Biochemist: The target is archaeal translation initiation factor 1A.

Target sequence: MAESSKKNKKGNRHSHNRPDEKIRLPKGEELFGIVDTRLGMGKSRIRCSDGKERICRVPGALKRRLWVRPNNIVIIKPWEYEGDRKGDILFNYTPIQIKWLKKEGHLKELLEQEEF

Starting binder: DVERDKRIVDRQVQKVYEEFLENEEDLESKPDAAIFLNAAGGVAHSWIAENIDDDSMGDYFAARFDEMSARAMRRFRRLLRRRQ

The predicted pose of the binder on its target:
Amino acid sequence: MAESSKKNKKGNRHSHNRPDEKIRLPKGEELFGIVDTRLGMGKSRIRCSDGKERICRVPGALKRRLWVRPNNIVIIKPWEYEGDRKGDILFNYTPIQIKWLKKEGHLKELLEQEEF
Amino acid sequence: DVERDKRIVDRQVQKVYEEFLENEEDLESKPDAAIFLNAAGGVAHSWIAENIDDDSMGDYFAARFDEMSARAMRRFRRLLRRRQ
Repeated sequence: MAESSKKNKKGNRHSHNRPDEKIRLPKGEELFGIVDTRLGMGKSRIRCSDGKERICRVPGALKRRLWVRPNNIVIIKPWEYEGDRKGDILFNYTPIQIKWLKKEGHLKELLEQEEF
Repeated sequence: DVERDKRIVDRQVQKVYEEFLENEEDLESKPDAAIFLNAAGGVAHSWIAENIDDDSMGDYFAARFDEMSARAMRRFRRLLRRRQ
């Protein structure tokens, strides 16, 4: 009986950062993601922090501001319909922000989802 | 002026490379380096889109960035071998 547990590592000790922290974090239904592959037409395959892989797009209002490449760390919002497989890319983190996210443990599960 | 715009783009690509060099000792793996480079590239691309009117400069940037990124990754792989 295989238990598909996505909870074997729950080190959520870093819930909030210092007062000088200005890094946007996923809110509500939003998730962290790492871009796996660009699919063309503004779409990318993204591995998300909940363990699901989604085809996500940059919304039209953000197309001029968001340049998305493989290995970018992003915030996605799953769609209301087909949200397990589709979402919108809302934010693309900078190198400085990624360094802080790693330090605070926010990216641990995302980066540990790499196969062995 | 196309040639002036290309020089500006080339400088932005070089700035990303220099930022990579300044941080490469903090990068522990090839994925970490790729994450850093592509995130920094996004910042540069956004700046170019906001500051250069010629739409073809996005494609020029992408080509030059890919060339620089390959060079940076080759350098980083050599660095990793020396750490081992």

Every structure and binding outcome here comes from prediction, not measurement.

Binder Phe36, in helix 2, rests on target Pro95. What does Phe36Met do to predicted affinity?

Structural biologist: Raises it greatly, and this design becomes the incumbent. Methionine keeps target Pro95 and adds Ile98 and Lys99, although binder Asp26 loses its salt bridge to Lys99. A flexible chain probably follows this target helix better than a ring.

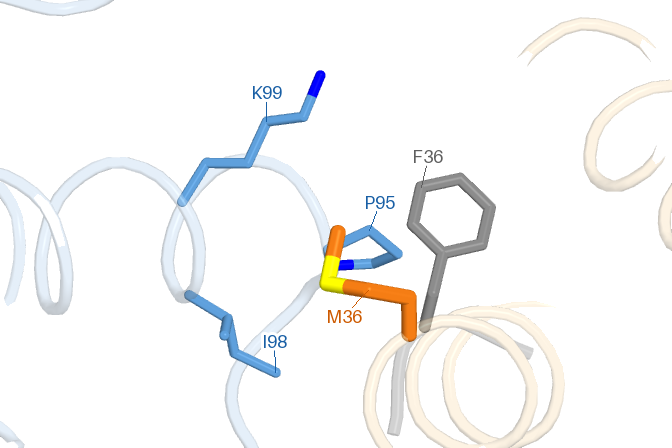
Phe36Met beside target Pro95, Ile98 and Lys99, with the old side chain gray, the new orange and target residues blue. Dashes in these pictures mark polar contacts in a single prediction; the text follows the consensus of the predictions, so the two can differ.

Biochemist: Binder Glu50, in helix 2, has no stable target contact. Does Glu50Asp raise, lower or preserve predicted binding?

Structural biologist: Roughly preserves it, so the incumbent stays. Aspartate finds no steady partner either, which may be why shortening matters little here.

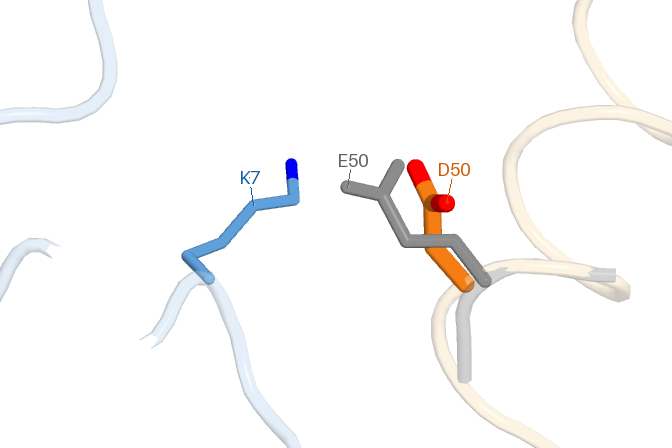
Glu50Asp with target Lys7, the old binder overlaid on the new pose.

Biochemist: Binder Ile35, in helix 2, nestles against target Ile34, Ile73 and Ile98. Does Ile35Leu impair binding?

Structural biologist: Yes, predicted binding is impaired. Leucine retains target Ile73 and Ile98 but loses Ile34, suggesting that this hydrophobic patch prefers isoleucine's branching.

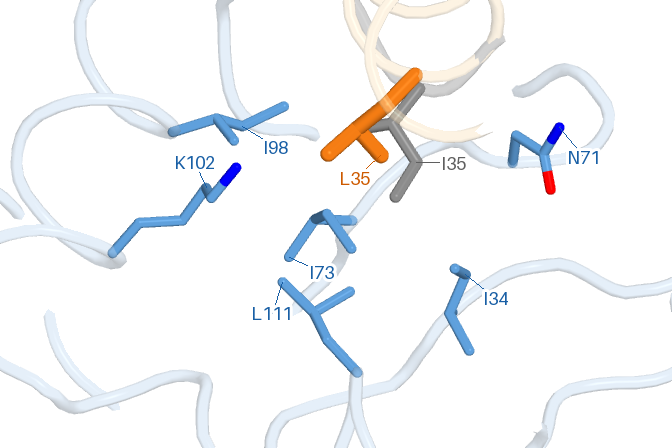
Ile35Leu among target Ile34, Ile73 and Ile98.

Biochemist: Binder Asp66, in helix 3, forms a salt bridge with target Arg69. I only have budget for improvements. Does Asp66Glu qualify?

Structural biologist: It doesn't; predicted binding falls sharply. The bridge survives, so the contacts don't explain the drop. Perhaps the longer chain strains the pairing.

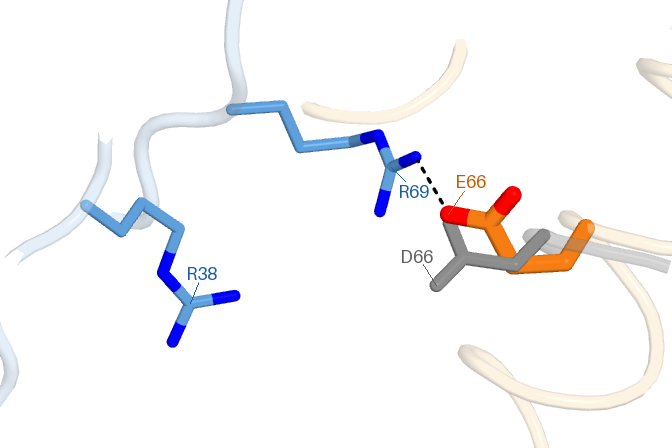
Asp66Glu with target Arg38 and Arg69.

Biochemist: Binder Asp59, in helix 3, lacks a steady target partner. Would Asp59His be expected to raise or lower binding?

Structural biologist: Neither; binding likely stays about the same, and the incumbent stands. Histidine also makes no lasting contact, so the position seems peripheral.

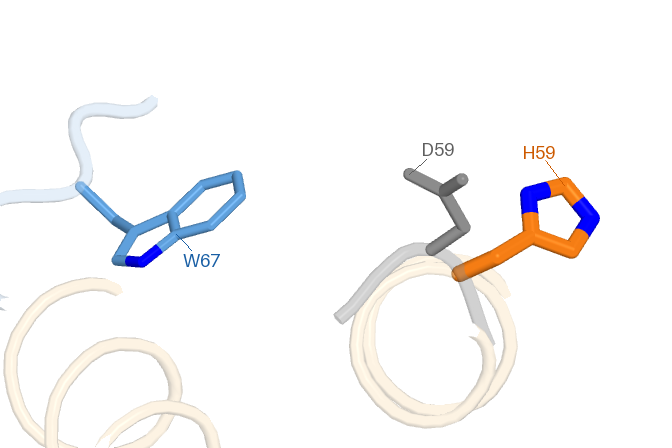
Asp59His with target Trp67.

Biochemist: In helix 2, binder Asn38 hydrogen-bonds to target Arg69, touches Pro70 and Asn71, and bonds through its backbone to Asn72. Binder Ala49 grazes target Arg64. Is Asn38Arg+Ala49Gly tighter or looser than the incumbent?

Structural biologist: Much looser, as modelled. Binder Arg38 lies against target Arg69 and Asn71, keeping the backbone bond, while Gly49 has no steady contact. The binder shifts, and its Asp66 loses the bridge to Arg69. Charge repulsion or a helix loosened by glycine could be responsible; this design can't separate them.

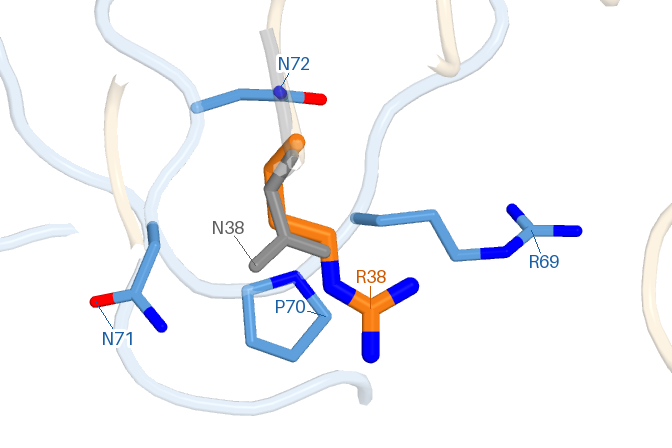
Asn38Arg with target Arg69, Pro70, Asn71 and Asn72.

Biochemist: Binder Ala62, in helix 3, only brushes target Arg69. Tell me what Ala62Ser does to predicted affinity.

Structural biologist: Raises it, giving a new incumbent. Serine hydrogen-bonds to target Trp67, plausibly anchoring the helix with little added bulk. Binder Asn38 also trades its hydrogen bond to target Arg69 for one to Pro70's backbone.

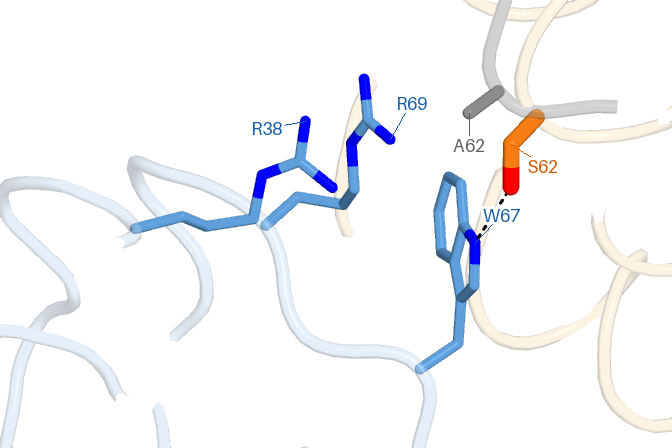
Ala62Ser with target Arg38, Trp67 and Arg69.

Biochemist: Binder Asn38 now engages target Arg69, Pro70 and Asn72, and Val43, further along helix 2, touches target Thr94. Does Asn38Leu+Val43Asn raise, lower or preserve predicted binding?

Structural biologist: Lowers it greatly, leaving no reliable pose to inspect. Leucine cannot make side-chain hydrogen bonds, and asparagine makes a nonpolar contact polar. Either might be to blame.

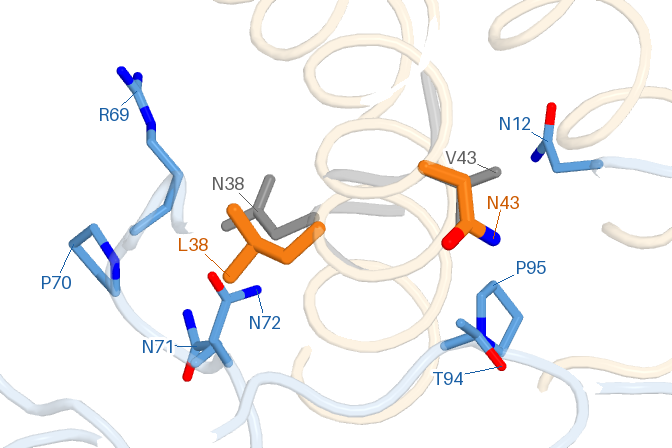
Asn38Leu+Val43Asn overlaid on the incumbent's pose, with target Arg69, Pro70, Asn72 and Thr94.

Biochemist: Binder Ala39, in helix 2, sits against target Thr94 and Pro95. Does Ala39Met impair binding?

Structural biologist: Yes, severely in the prediction, and the binder can't be placed with confidence. The helix probably approaches too closely here to accommodate methionine.

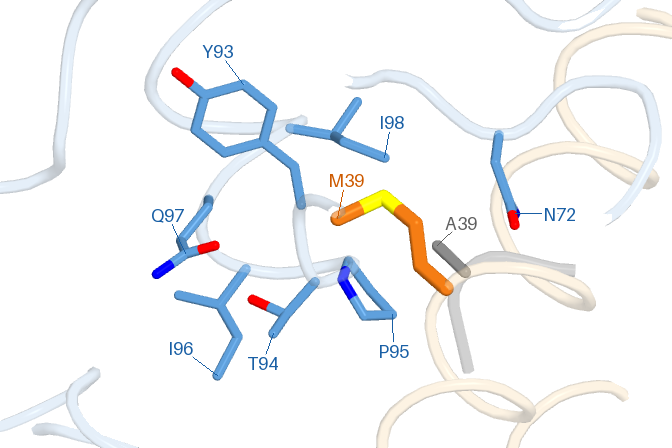
Ala39Met overlaid on the incumbent's pose, with target Tyr93, Thr94 and Pro95.

Biochemist: Back to binder Asp66, paired with target Arg69. Does Asp66Trp earn a place in my budget?

Structural biologist: It doesn't; computed binding drops steeply. Tryptophan finds no stable contact and the pose moves, bringing binder Ser46 and Ala49 onto target Trp67. Those gains apparently can't offset the lost charge pair and added bulk.

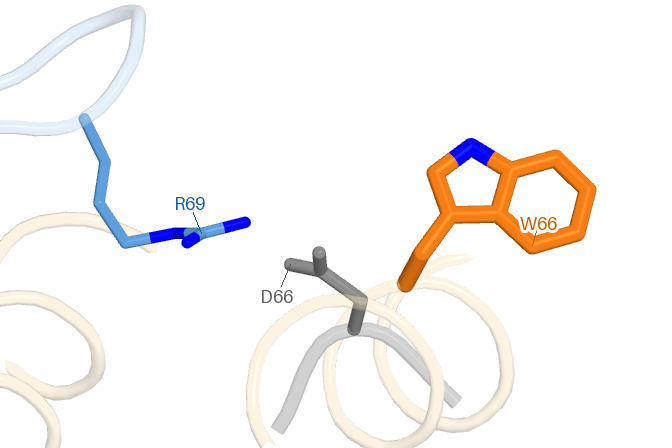
Asp66Trp with target Arg69.

Biochemist: Binder Ala39 still faces target Thr94 and Pro95. Would Ala39Leu be expected to raise or lower binding?

Structural biologist: Lower it, most likely by a lot. No trustworthy pose emerges. Leucine and methionine differ in shape yet fare alike, which points to size as the problem.

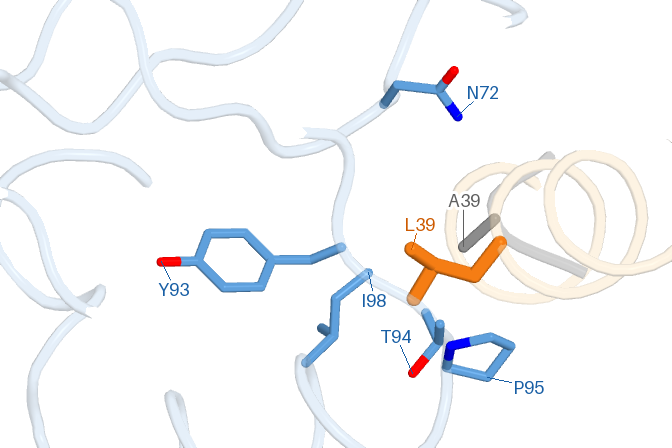
Ala39Leu overlaid on the incumbent's pose, with target Asn72, Thr94 and Pro95.

Biochemist: Neither Pro31 nor Glu50 in binder helix 2 steadily touches the target. Is Pro31Arg+Glu50Asp tighter or looser?

Structural biologist: Tighter, by prediction, and both edits enter the incumbent. Arg31 lies against target Leu111 and Glu114, hydrogen-bonding to the former's backbone and forming a salt bridge with the latter. Asp50 pairs with target Arg65. Glu50Asp alone is neutral in an earlier background, so arginine probably contributes more, though the edits may cooperate.

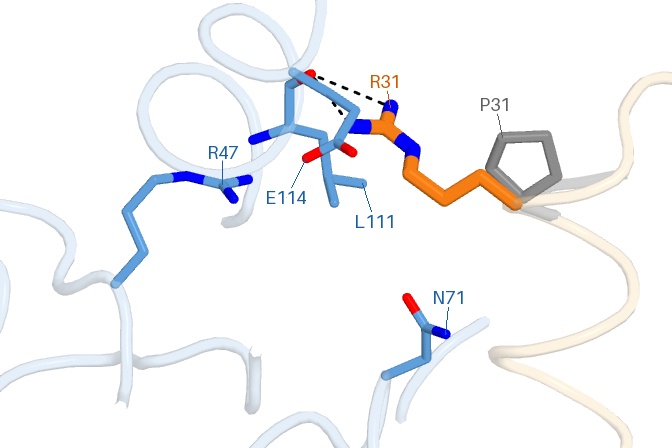
Pro31Arg with target Leu111 and Glu114.

Biochemist: Binder Asp55, in helix 3, has a salt bridge to target Arg64. What does Asp55Ala do to predicted affinity?

Structural biologist: Leaves it about unchanged, so the incumbent keeps aspartate. Alanine loses the bridge without replacing it, suggesting that this pairing adds little, perhaps because water competes for the charges.

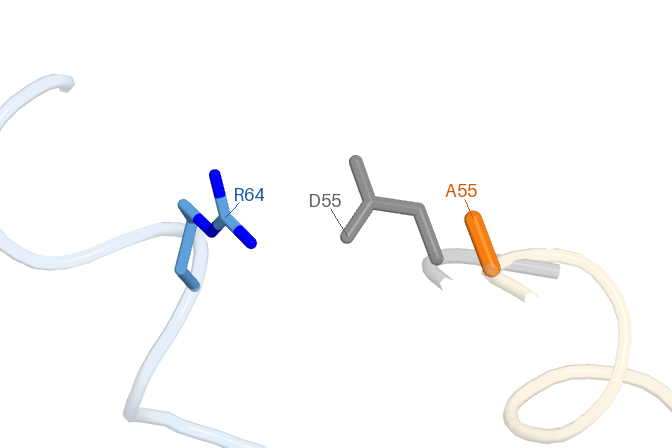
Asp55Ala with target Arg64.

Biochemist: Binder Phe61, in helix 3, leans on target Trp67. Does Phe61Leu raise, lower or preserve modelled binding?

Structural biologist: Lowers it. Leucine still reaches the tryptophan, but binder Ser62 loses its hydrogen bonds to target Trp67 and Arg69. The aromatic ring may hold this region in register.

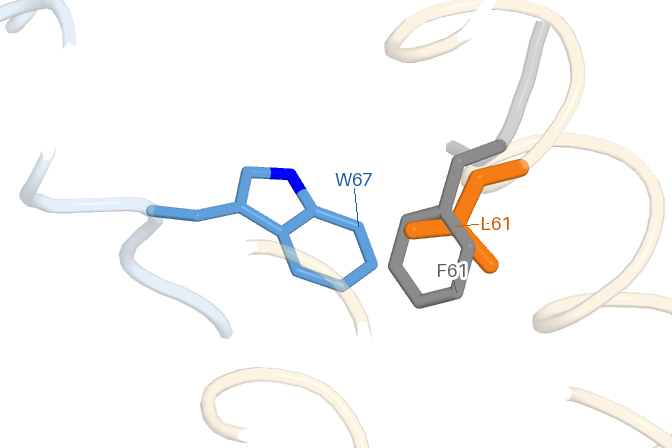
Phe61Leu with target Trp67.

Biochemist: Binder Arg31 engages target Leu111 and Glu114. Does Arg31Ala impair binding?

Structural biologist: Yes, predicted binding suffers badly. Alanine scarcely reaches Glu114, and binder Met36 comes away from target Pro95, Ile98 and Lys99. With binder Asp50 retained, this isolates the arginine, which seems to secure neighboring packing too.

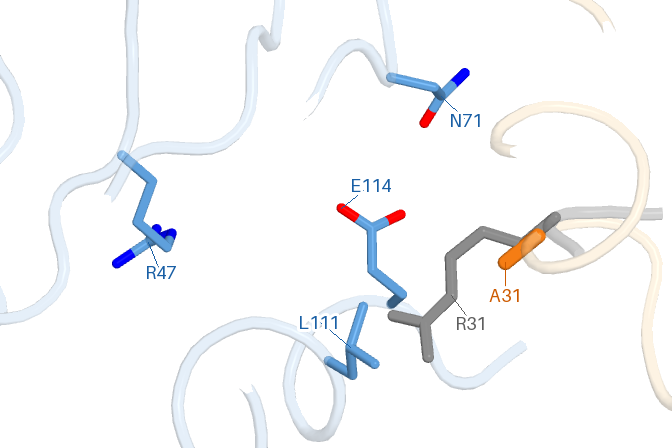
Arg31Ala with target Leu111 and Glu114.

Biochemist: Binder His45, in helix 2, contacts target Trp67, and binder Asp66 pairs with target Arg69. Does His45Asn+Asp66Leu qualify for my budget?

Structural biologist: It doesn't; expected binding goes down. Asn45 still touches Trp67, but Leu66 only skims Arg69. Binder Asp50 and Ser62 also lose their bonds to target Arg65 and Arg69, respectively. Removing the acid is a plausible cause, but neither edit is isolated.

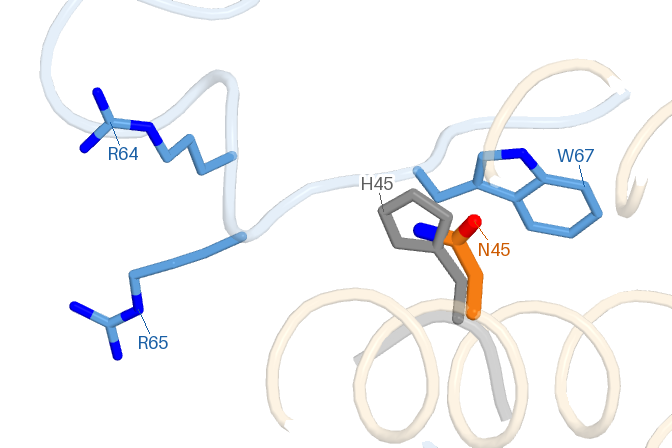
His45Asn with target Arg64, Arg65 and Trp67.

Biochemist: Which design ranks best overall?

Structural biologist: The one carrying Pro31Arg+Phe36Met+Glu50Asp+Ala62Ser, predicted to bind far better than the start, with a confidently modelled interface.

Its sequence: DVERDKRIVDRQVQKVYEEFLENEEDLESKRDAAIMLNAAGGVAHSWIADNIDDDSMGDYFSARFDEMSARAMRRFRRLLRRRQ

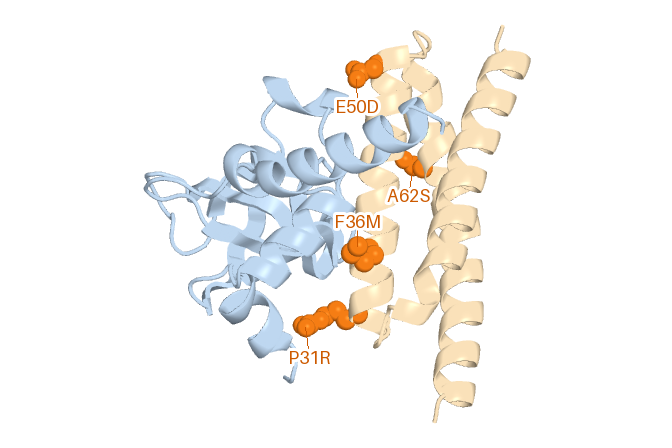
The final complex, with the target pale blue, the binder pale orange and side chains that differ from the start as orange spheres.

Biochemist: What does this target want from a binder?

Structural biologist: On binder helix 2, the predictions favor arginine at 31 for target Leu111 and Glu114, isoleucine at 35 for the target's isoleucine patch, and flexible methionine at 36 across target Pro95, Ile98 and Lys99. They also favor a small residue at 39. Binder Asn38 supplies hydrogen bonds, while Val43 and His45 add packing, though these change only in paired edits, so their individual worth is uncertain.

On helix 3, they favor an aromatic ring at 61 and a small hydroxyl at 62 around target Trp67, plus a short acid at 66 for target Arg69. Binder positions 50, 55 and 59 tolerate the substitutions tried.

They argue against bulk at 39, leucine at 35 or 61, trimming the arginine at 31, and lengthening or removing the acid at 66. Shape appears to matter alongside chemistry, since even edits that preserve charge or hydrophobicity can weaken predicted binding.